Biochemist: The target is the bacterial co-chaperonin GroES: MHVKPLNDRVVVKPKPREEKTKGGIFLPDTASKERPMEGEVIAVGPGRRADDGKLIPMSVKVGQHVLYAKYAGTEFKIDDEEYLILQEKDILGIIEGE

The starting design is this minibinder: SNNEGFIRFLRGLSLESLRQLREQIEAYLEEHEDDDDEEVQFFRAFLELTNEEIEKKEAEEAS

A model of the two together, with the target as the first chain:
Amino acid sequence: MHVKPLNDRVVVKPKPREEKTKGGIFLPDTASKERPMEGEVIAVGPGRRADDGKLIPMSVKVGQHVLYAKYAGTEFKIDDEEYLILQEKDILGIIEGE
Amino acid sequence: SNNEGFIRFLRGLSLESLRQLREQIEAYLEEHEDDDDEEVQFFRAFLELTNEEIEKKEAEEAS
Repeated sequence: MHVKPLNDRVVVKPKPREEKTKGGIFLPDTASKERPMEGEVIAVGPGRRADDGKLIPMSVKVGQHVLYAKYAGTEFKIDDEEYLILQEKDILGIIEGE
Repeated sequence: SNNEGFIRFLRGLSLESLRQLREQIEAYLEEHEDDDDEEVQFFRAFLELTNEEIEKKEAEEAS
């Protein structure tokens, strides 16, 4: 069996979701369960290999903040901090300093 | 080589944290031992990288 590890994986540190309004009042959770999540990119794989052997580089970099699909990836806890390993396809976009 | 980002992440962890990570990957793989999809294969390779880093840190502490 010739199975290579996928190199388009990304480690993300999820950002806790804020659910309070200004003034400290909790709102009911009526949002879609498909709402995107936010996190910081901690580690990035080298990219995916194309069928012709060329490396397709990653579109994200360490330190960037990204939006990703809720329930995507696999969660890990390290010293009581949560991390997530995603494929690049689960990243919906990069949040630039706005 | 091609796993530079993951190796860098693993090097930033203490030996205790690496052992925690290894246990979680092993638990994941045990739950998926009958699977052979791309996700399972990724975590098998990730476990190998994790084990290699553990061995390096253990050797460093022994010297």

Structural biologist: Every structure and binding change here is a computational prediction, not an observation.

Biochemist: How would mutating the binder's leucine 13 to phenylalanine and phenylalanine 46 to tyrosine change engagement with the target?

Structural biologist: Neither has known contacts, because the starting design cannot be placed reliably on the target. Predicted engagement weakens. The variant has no dependable pose either, so the starting design stays.

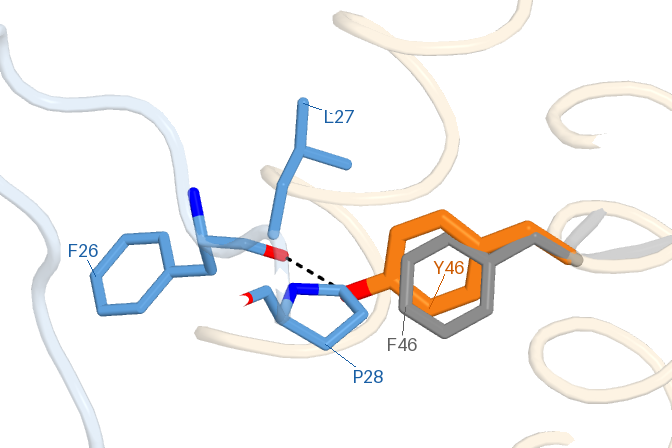
Phenylalanine 46 to tyrosine near target Phe26, Leu27 and Pro28, the old binder overlaid on the new pose, with the old side chain gray, the new orange and target residues blue. In every panel, a dashed line is a polar contact in that particular model; the description keeps to bonds found in a majority of the models.

Biochemist: Where do phenylalanine 6 to histidine and phenylalanine 42 to leucine land relative to the starting design?

Structural biologist: Below it in the predictions. Both give up a hydrophobic aromatic ring, but with placement uncertain before and after, no contact explains the decline.

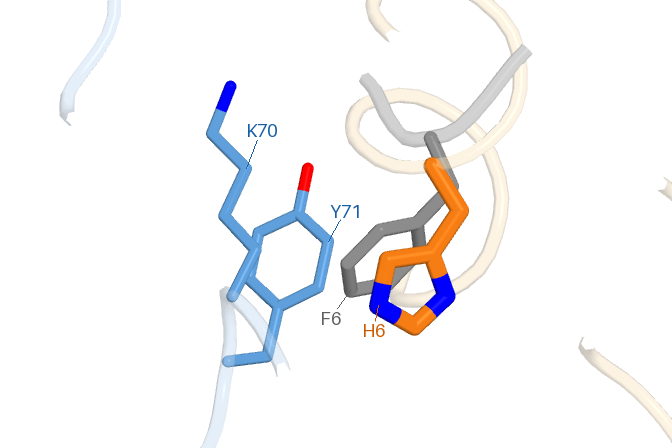
Phenylalanine 6 to histidine near target Lys70 and Tyr71, the old binder overlaid on the new pose.

Biochemist: Would skipping asparagine 3 to arginine with glycine 5 to isoleucine mean missing a better binder?

Structural biologist: No, predicted binding declines. Larger side chains in the opening loop and first helix still yield no credible pose.

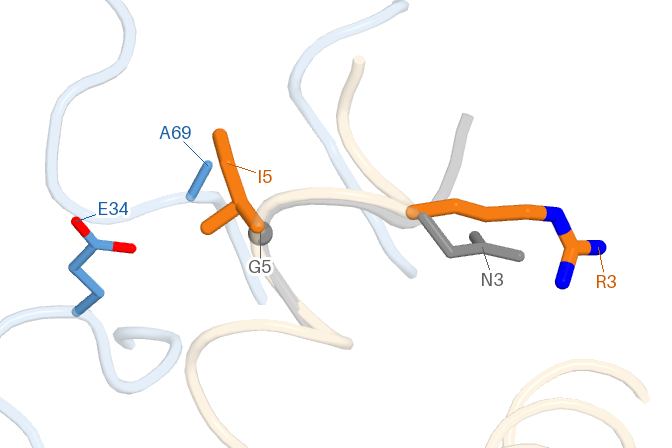
Asparagine 3 to arginine and glycine 5 to isoleucine near target Glu34 and Ala69, the old binder overlaid on the new pose.

Biochemist: Imagine only serine 17 to arginine and glutamate 38 to histidine, in the second and third helices. How would affinity compare?

Structural biologist: Predicted affinity is lower. The binder becomes more positive, but its placement remains unresolved.

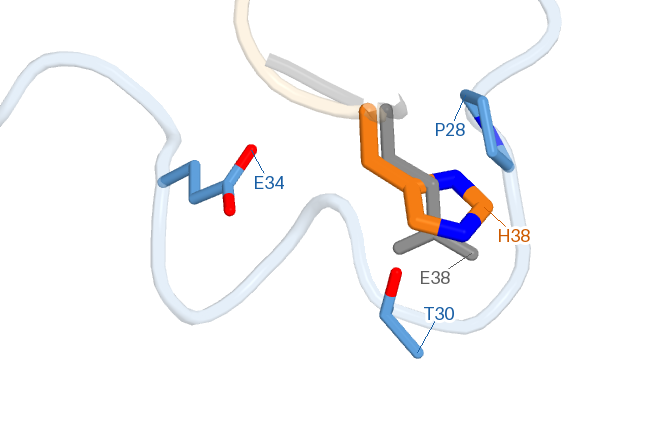
Glutamate 38 to histidine near target Pro28, Thr30 and Glu34, the old binder overlaid on the new pose.

Biochemist: What do isoleucine 25 to lysine and phenylalanine 43 to leucine, in those same helices, do to engagement?

Structural biologist: They weaken it in the model. There is again no trustworthy interface to interpret, so we keep the starting design.

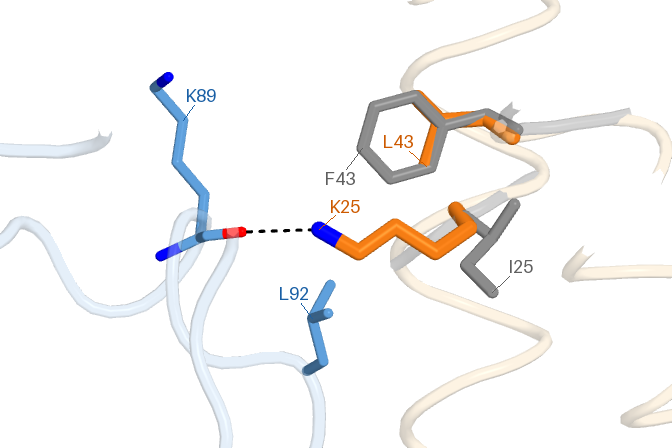
Isoleucine 25 to lysine and phenylalanine 43 to leucine near target Lys89 and Leu92, the old binder overlaid on the new pose.

Biochemist: Where does glutamate 39 to aspartate, alone in the third helix, land?

Structural biologist: Far above the starting design in predicted binding. A well-defined pose appears, with Asp39 forming a salt bridge to target Arg9. The charge is unchanged, so the shorter side chain probably positions it better. This becomes the best design so far.

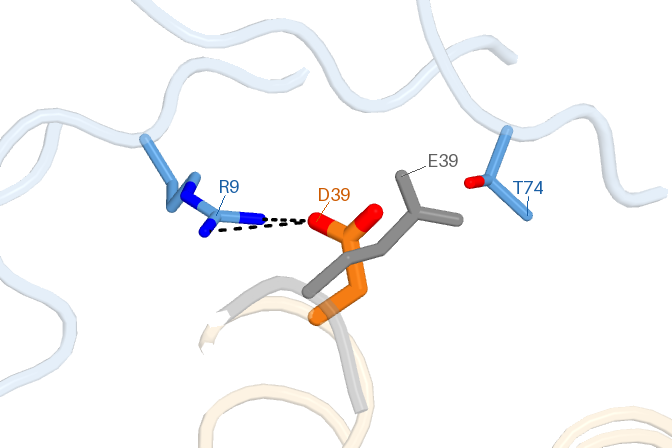
Glutamate 39 to aspartate, with target Arg9 and Thr74.

Biochemist: Binder Phe9 now lies against target Val11, Ile42, Ala43 and Tyr83, and binder Leu13 against Ile78. Would skipping phenylalanine 9 to tryptophan with leucine 13 to phenylalanine miss a better binder?

Structural biologist: Yes, it is predicted to bind better, and both mutations carry forward. The old contacts hold, while Trp9 adds target Ile78 and Phe13 adds Tyr83. Larger rings plausibly cover this hydrophobic patch more fully, though I cannot separate their contributions. Elsewhere, binder Glu38 gains a salt bridge to target Arg48, and binder Phe43 leaves Ile85.

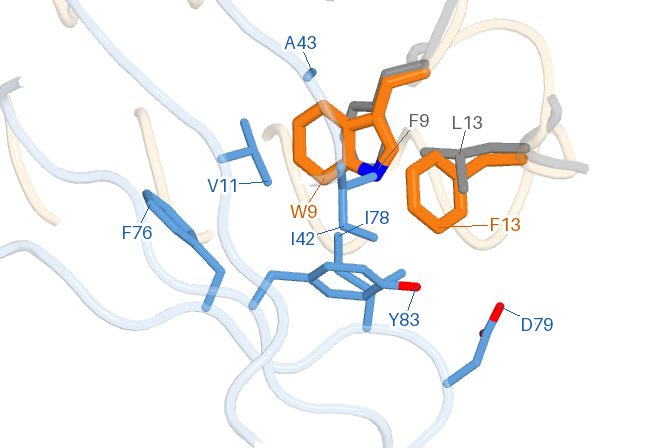
Phenylalanine 9 to tryptophan and leucine 13 to phenylalanine, with target Val11, Ile42, Ala43, Ile78 and Tyr83.

Biochemist: Binder Gly5 grazes target Ala43 and Val44, and binder Ser17 hydrogen-bonds to Asp79. How would affinity compare with glycine 5 to valine and serine 17 to lysine?

Structural biologist: Predicted affinity is much lower. Val5 rests on target Ala43, while Lys17 lies against Ile78 and Asp79 without the hydrogen bond. Binder Glu38 gains a hydrogen bond to the target backbone at Arg9. Despite these added contacts, either bulkier side chain may crowd the interface.

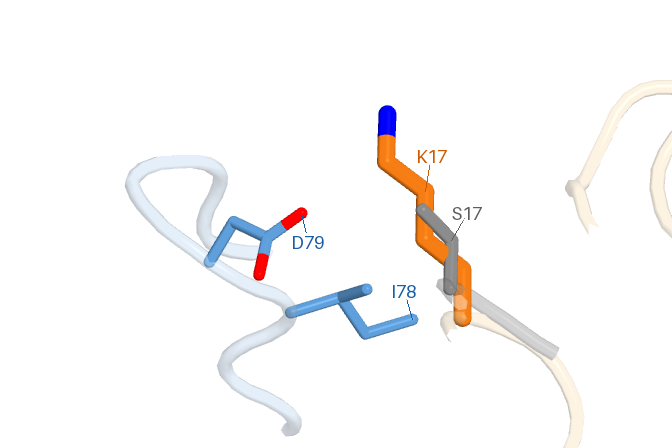
Serine 17 to lysine, with target Ile78 and Asp79.

Biochemist: Binder Glu38 pairs with target Arg48, and binder Glu52 skims Met1 and Val3. How would glutamate 38 to phenylalanine and glutamate 52 to isoleucine change engagement?

Structural biologist: Computed engagement weakens. Phe38 meets target Asn7 and Arg9, and Ile52 meets Met1, but the salt bridge is gone. A hydrophobic ring may suit those polar neighbours poorly, though either mutation could be responsible.

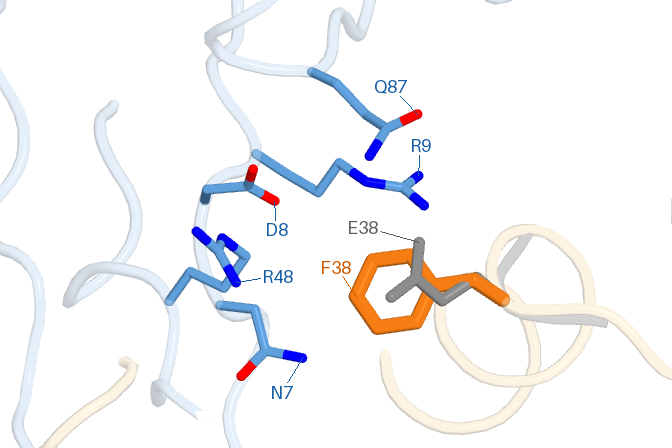
Glutamate 38 to phenylalanine, with target Asn7, Asp8, Arg9 and Arg48.

Biochemist: Binder Phe13 covers target Ile78 and Tyr83, and binder Leu21 covers Phe76 and Ile78. Where do phenylalanine 13 to tyrosine and leucine 21 to asparagine land?

Structural biologist: Far below the best design so far in the predictions, and the pose becomes unreliable. Both put polar groups by a hydrophobic surface, where shedding water is probably costly.

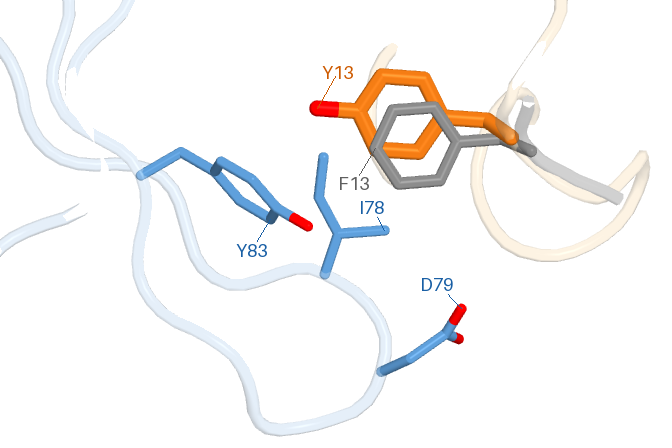
Phenylalanine 13 to tyrosine, with target Ile78, Asp79 and Tyr83, the variant overlaid on the earlier pose.

Biochemist: Binder Asn2 touches target Pro46, and binder Phe43 touches Thr74 and Phe76. Would dropping asparagine 2 to aspartate with phenylalanine 43 to tyrosine cost us a better binder?

Structural biologist: Yes, predicted binding improves, so both are kept. Asp2 adds target Pro5, and Tyr43 retains the ring's contacts while hydrogen-bonding to Thr74. This hydroxyl has a partner, which may help, although the gain belongs to the pair.

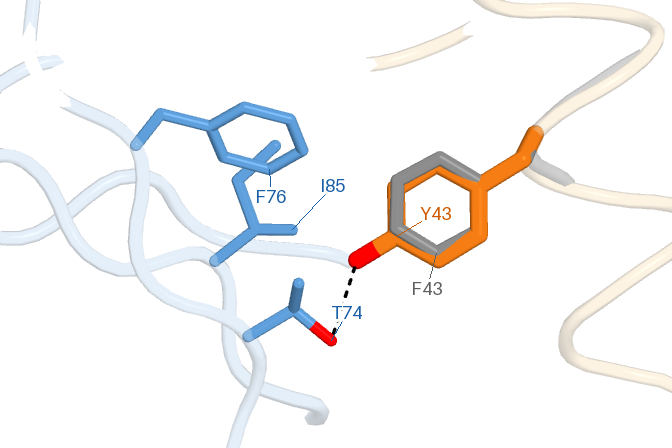
Phenylalanine 43 to tyrosine, with target Thr74, Phe76 and Ile85.

Biochemist: Given those Tyr43 contacts, and binder Glu52 just brushing target Met1 and Val3, imagine tyrosine 43 to histidine with glutamate 52 to isoleucine. How would affinity compare?

Structural biologist: Expected affinity is much lower. His43 still touches target Thr74 but loses the hydrogen bond and Phe76, while Ile52 only grazes Val3. Binder Phe46 picks up Phe76, but binder Asn3 loses its packing against Pro5 and Leu6, and Trp9 leaves Ala43. The smaller ring may seat the binder less well, though it is not tested alone.

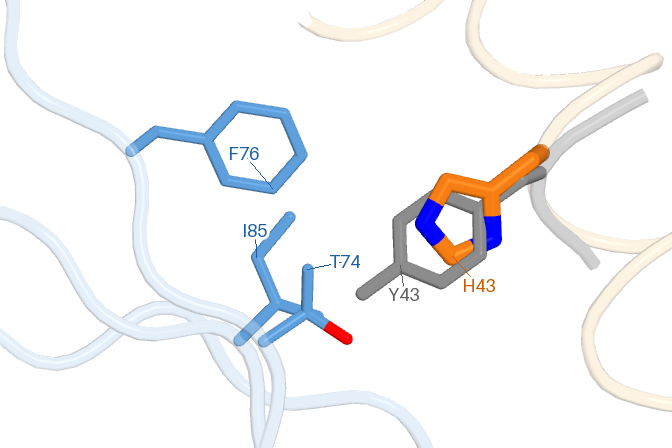
Tyrosine 43 to histidine, with target Thr74, Phe76 and Ile85.

Biochemist: Binder Ser17 hydrogen-bonds to target Asp79, and binder Glu48 rests on Val3. What do serine 17 to glycine and glutamate 48 to glutamine do to engagement?

Structural biologist: They strengthen it in the model, and both carry forward. Gln48 keeps target Val3 and hydrogen-bonds to the backbone of His2, perhaps because an amide can donate where a carboxylate cannot. Gly17 hardly meets Ile78 and Asp79, and binder Glu38 loses its bridge to target Arg48. The new bond, or the extra room at 17, may outweigh those losses.

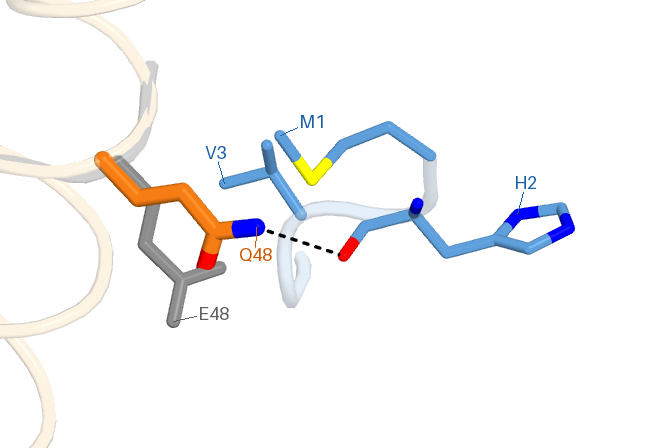
Glutamate 48 to glutamine, with target Met1, His2 and Val3.

Biochemist: Binder Trp9 spans target Val11, Ile42, Ala43, Ile78 and Tyr83, and binder Glu52 touches Met1. Where do tryptophan 9 to methionine and glutamate 52 to isoleucine land?

Structural biologist: Far below the best design so far in predicted binding, with no dependable pose. Flexible methionine probably cannot replace a broad ring. However, Ile52 appears in every variant changed at 52, and all fare worse, so it may share the blame.

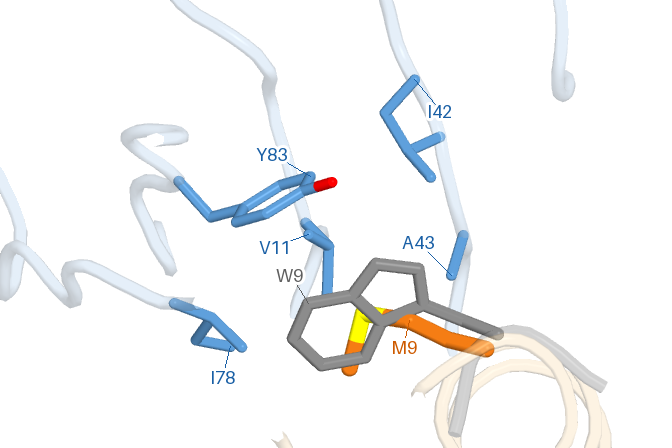
Tryptophan 9 to methionine, with target Val11, Ile42, Ala43, Ile78 and Tyr83, the variant overlaid on the earlier pose.

Biochemist: Binder Gly17 skims target Ile78 and Asp79, and binder Glu38 sits near the like-charged Asp8. Would skipping glycine 17 to alanine with glutamate 38 to aspartate miss a better binder?

Structural biologist: No, predicted binding falls sharply. Ala17 makes the same faint contacts, and Asp38 just brushes target Arg9. The contacts do not explain so large a drop.

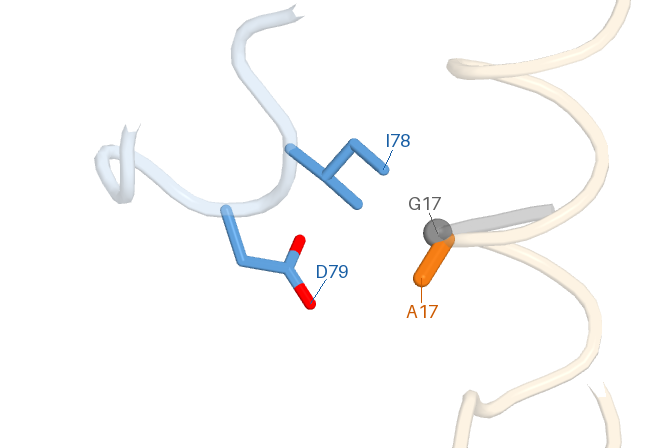
Glycine 17 to alanine, with target Ile78 and Asp79.

Biochemist: Imagine glutamate 38 to aspartate with phenylalanine 13 to leucine instead, changing the ring that covers target Ile78 and Tyr83. How would affinity compare?

Structural biologist: It is predicted to be much lower, and placement becomes uncertain. Leucine reached only Ile78 earlier, so lost coverage is plausible, but Asp38 is common to this decline and the previous one.

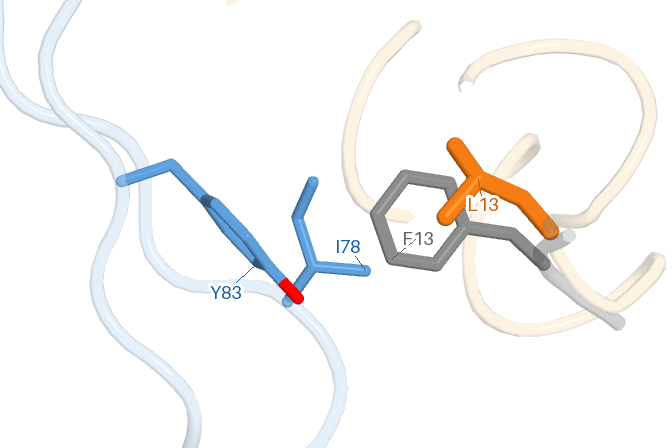
Phenylalanine 13 to leucine, with target Ile78 and Tyr83, the variant overlaid on the earlier pose.

Biochemist: Binder Trp9 still spans its hydrophobic patch, and binder Leu49 lies on target Val3 and Leu6. How would tryptophan 9 to tyrosine and leucine 49 to valine change engagement?

Structural biologist: Modelled engagement weakens greatly, leaving no reliable pose. Both side chains shrink, and tyrosine adds a hydroxyl, so either could spoil the hydrophobic fit.

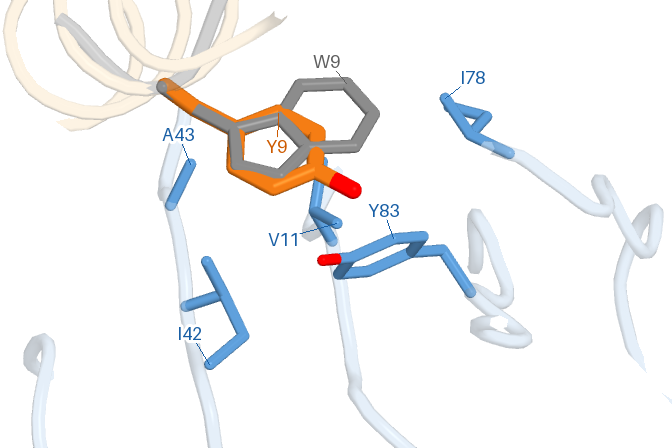
Tryptophan 9 to tyrosine, with target Val11, Ile42, Ala43, Ile78 and Tyr83, the variant overlaid on the earlier pose.

Biochemist: Which design comes out best overall?

Structural biologist: The one carrying Asp2, Trp9, Phe13, Gly17, Asp39, Tyr43 and Gln48. It has a confidently modelled interface and is predicted to bind far better than the start: SDNEGFIRWLRGFSLEGLRQLREQIEAYLEEHEDDDDEDVQFYRAFLQLTNEEIEKKEAEEAS

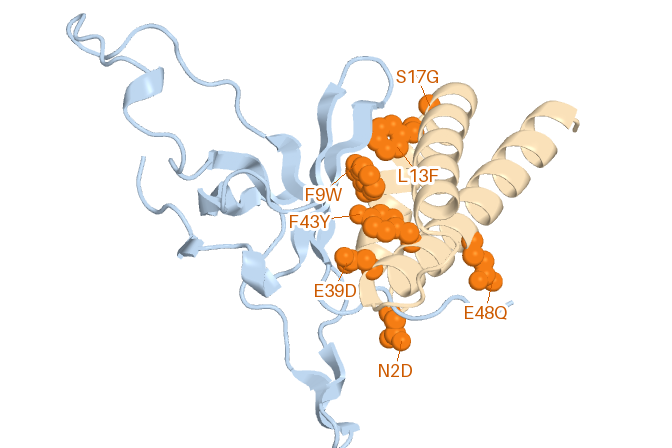
The final complex, with the target pale blue, the binder pale orange and side chains that differ from the start as orange spheres.

Biochemist: So what does this target want from a binder?

Structural biologist: The predictions favor a short acid at binder position 39, paired with target Arg9, the one gain traced to a single mutation. They also favor broad hydrophobic coverage: large rings at 9 and 13 over the target strands around Val11, Ile42, Ile78 and Tyr83. Binder Phe6, Phe42 and Leu49 gather around target Leu6, and binder Leu21, Ile25 and Phe46 around target Phe76.

Polar groups look best where they have partners: binder Tyr43 with target Thr74, Gln20 with Asp79, and Asn3, Gln24 and Gln48 with the target backbone. On the evidence of paired mutations, the predictions argue against smaller or more polar residues at 9, 13, 21 and 49, histidine at 43, bulk at 5 and 17, isoleucine at 52, and replacing Glu38, despite its nearness to target Asp8.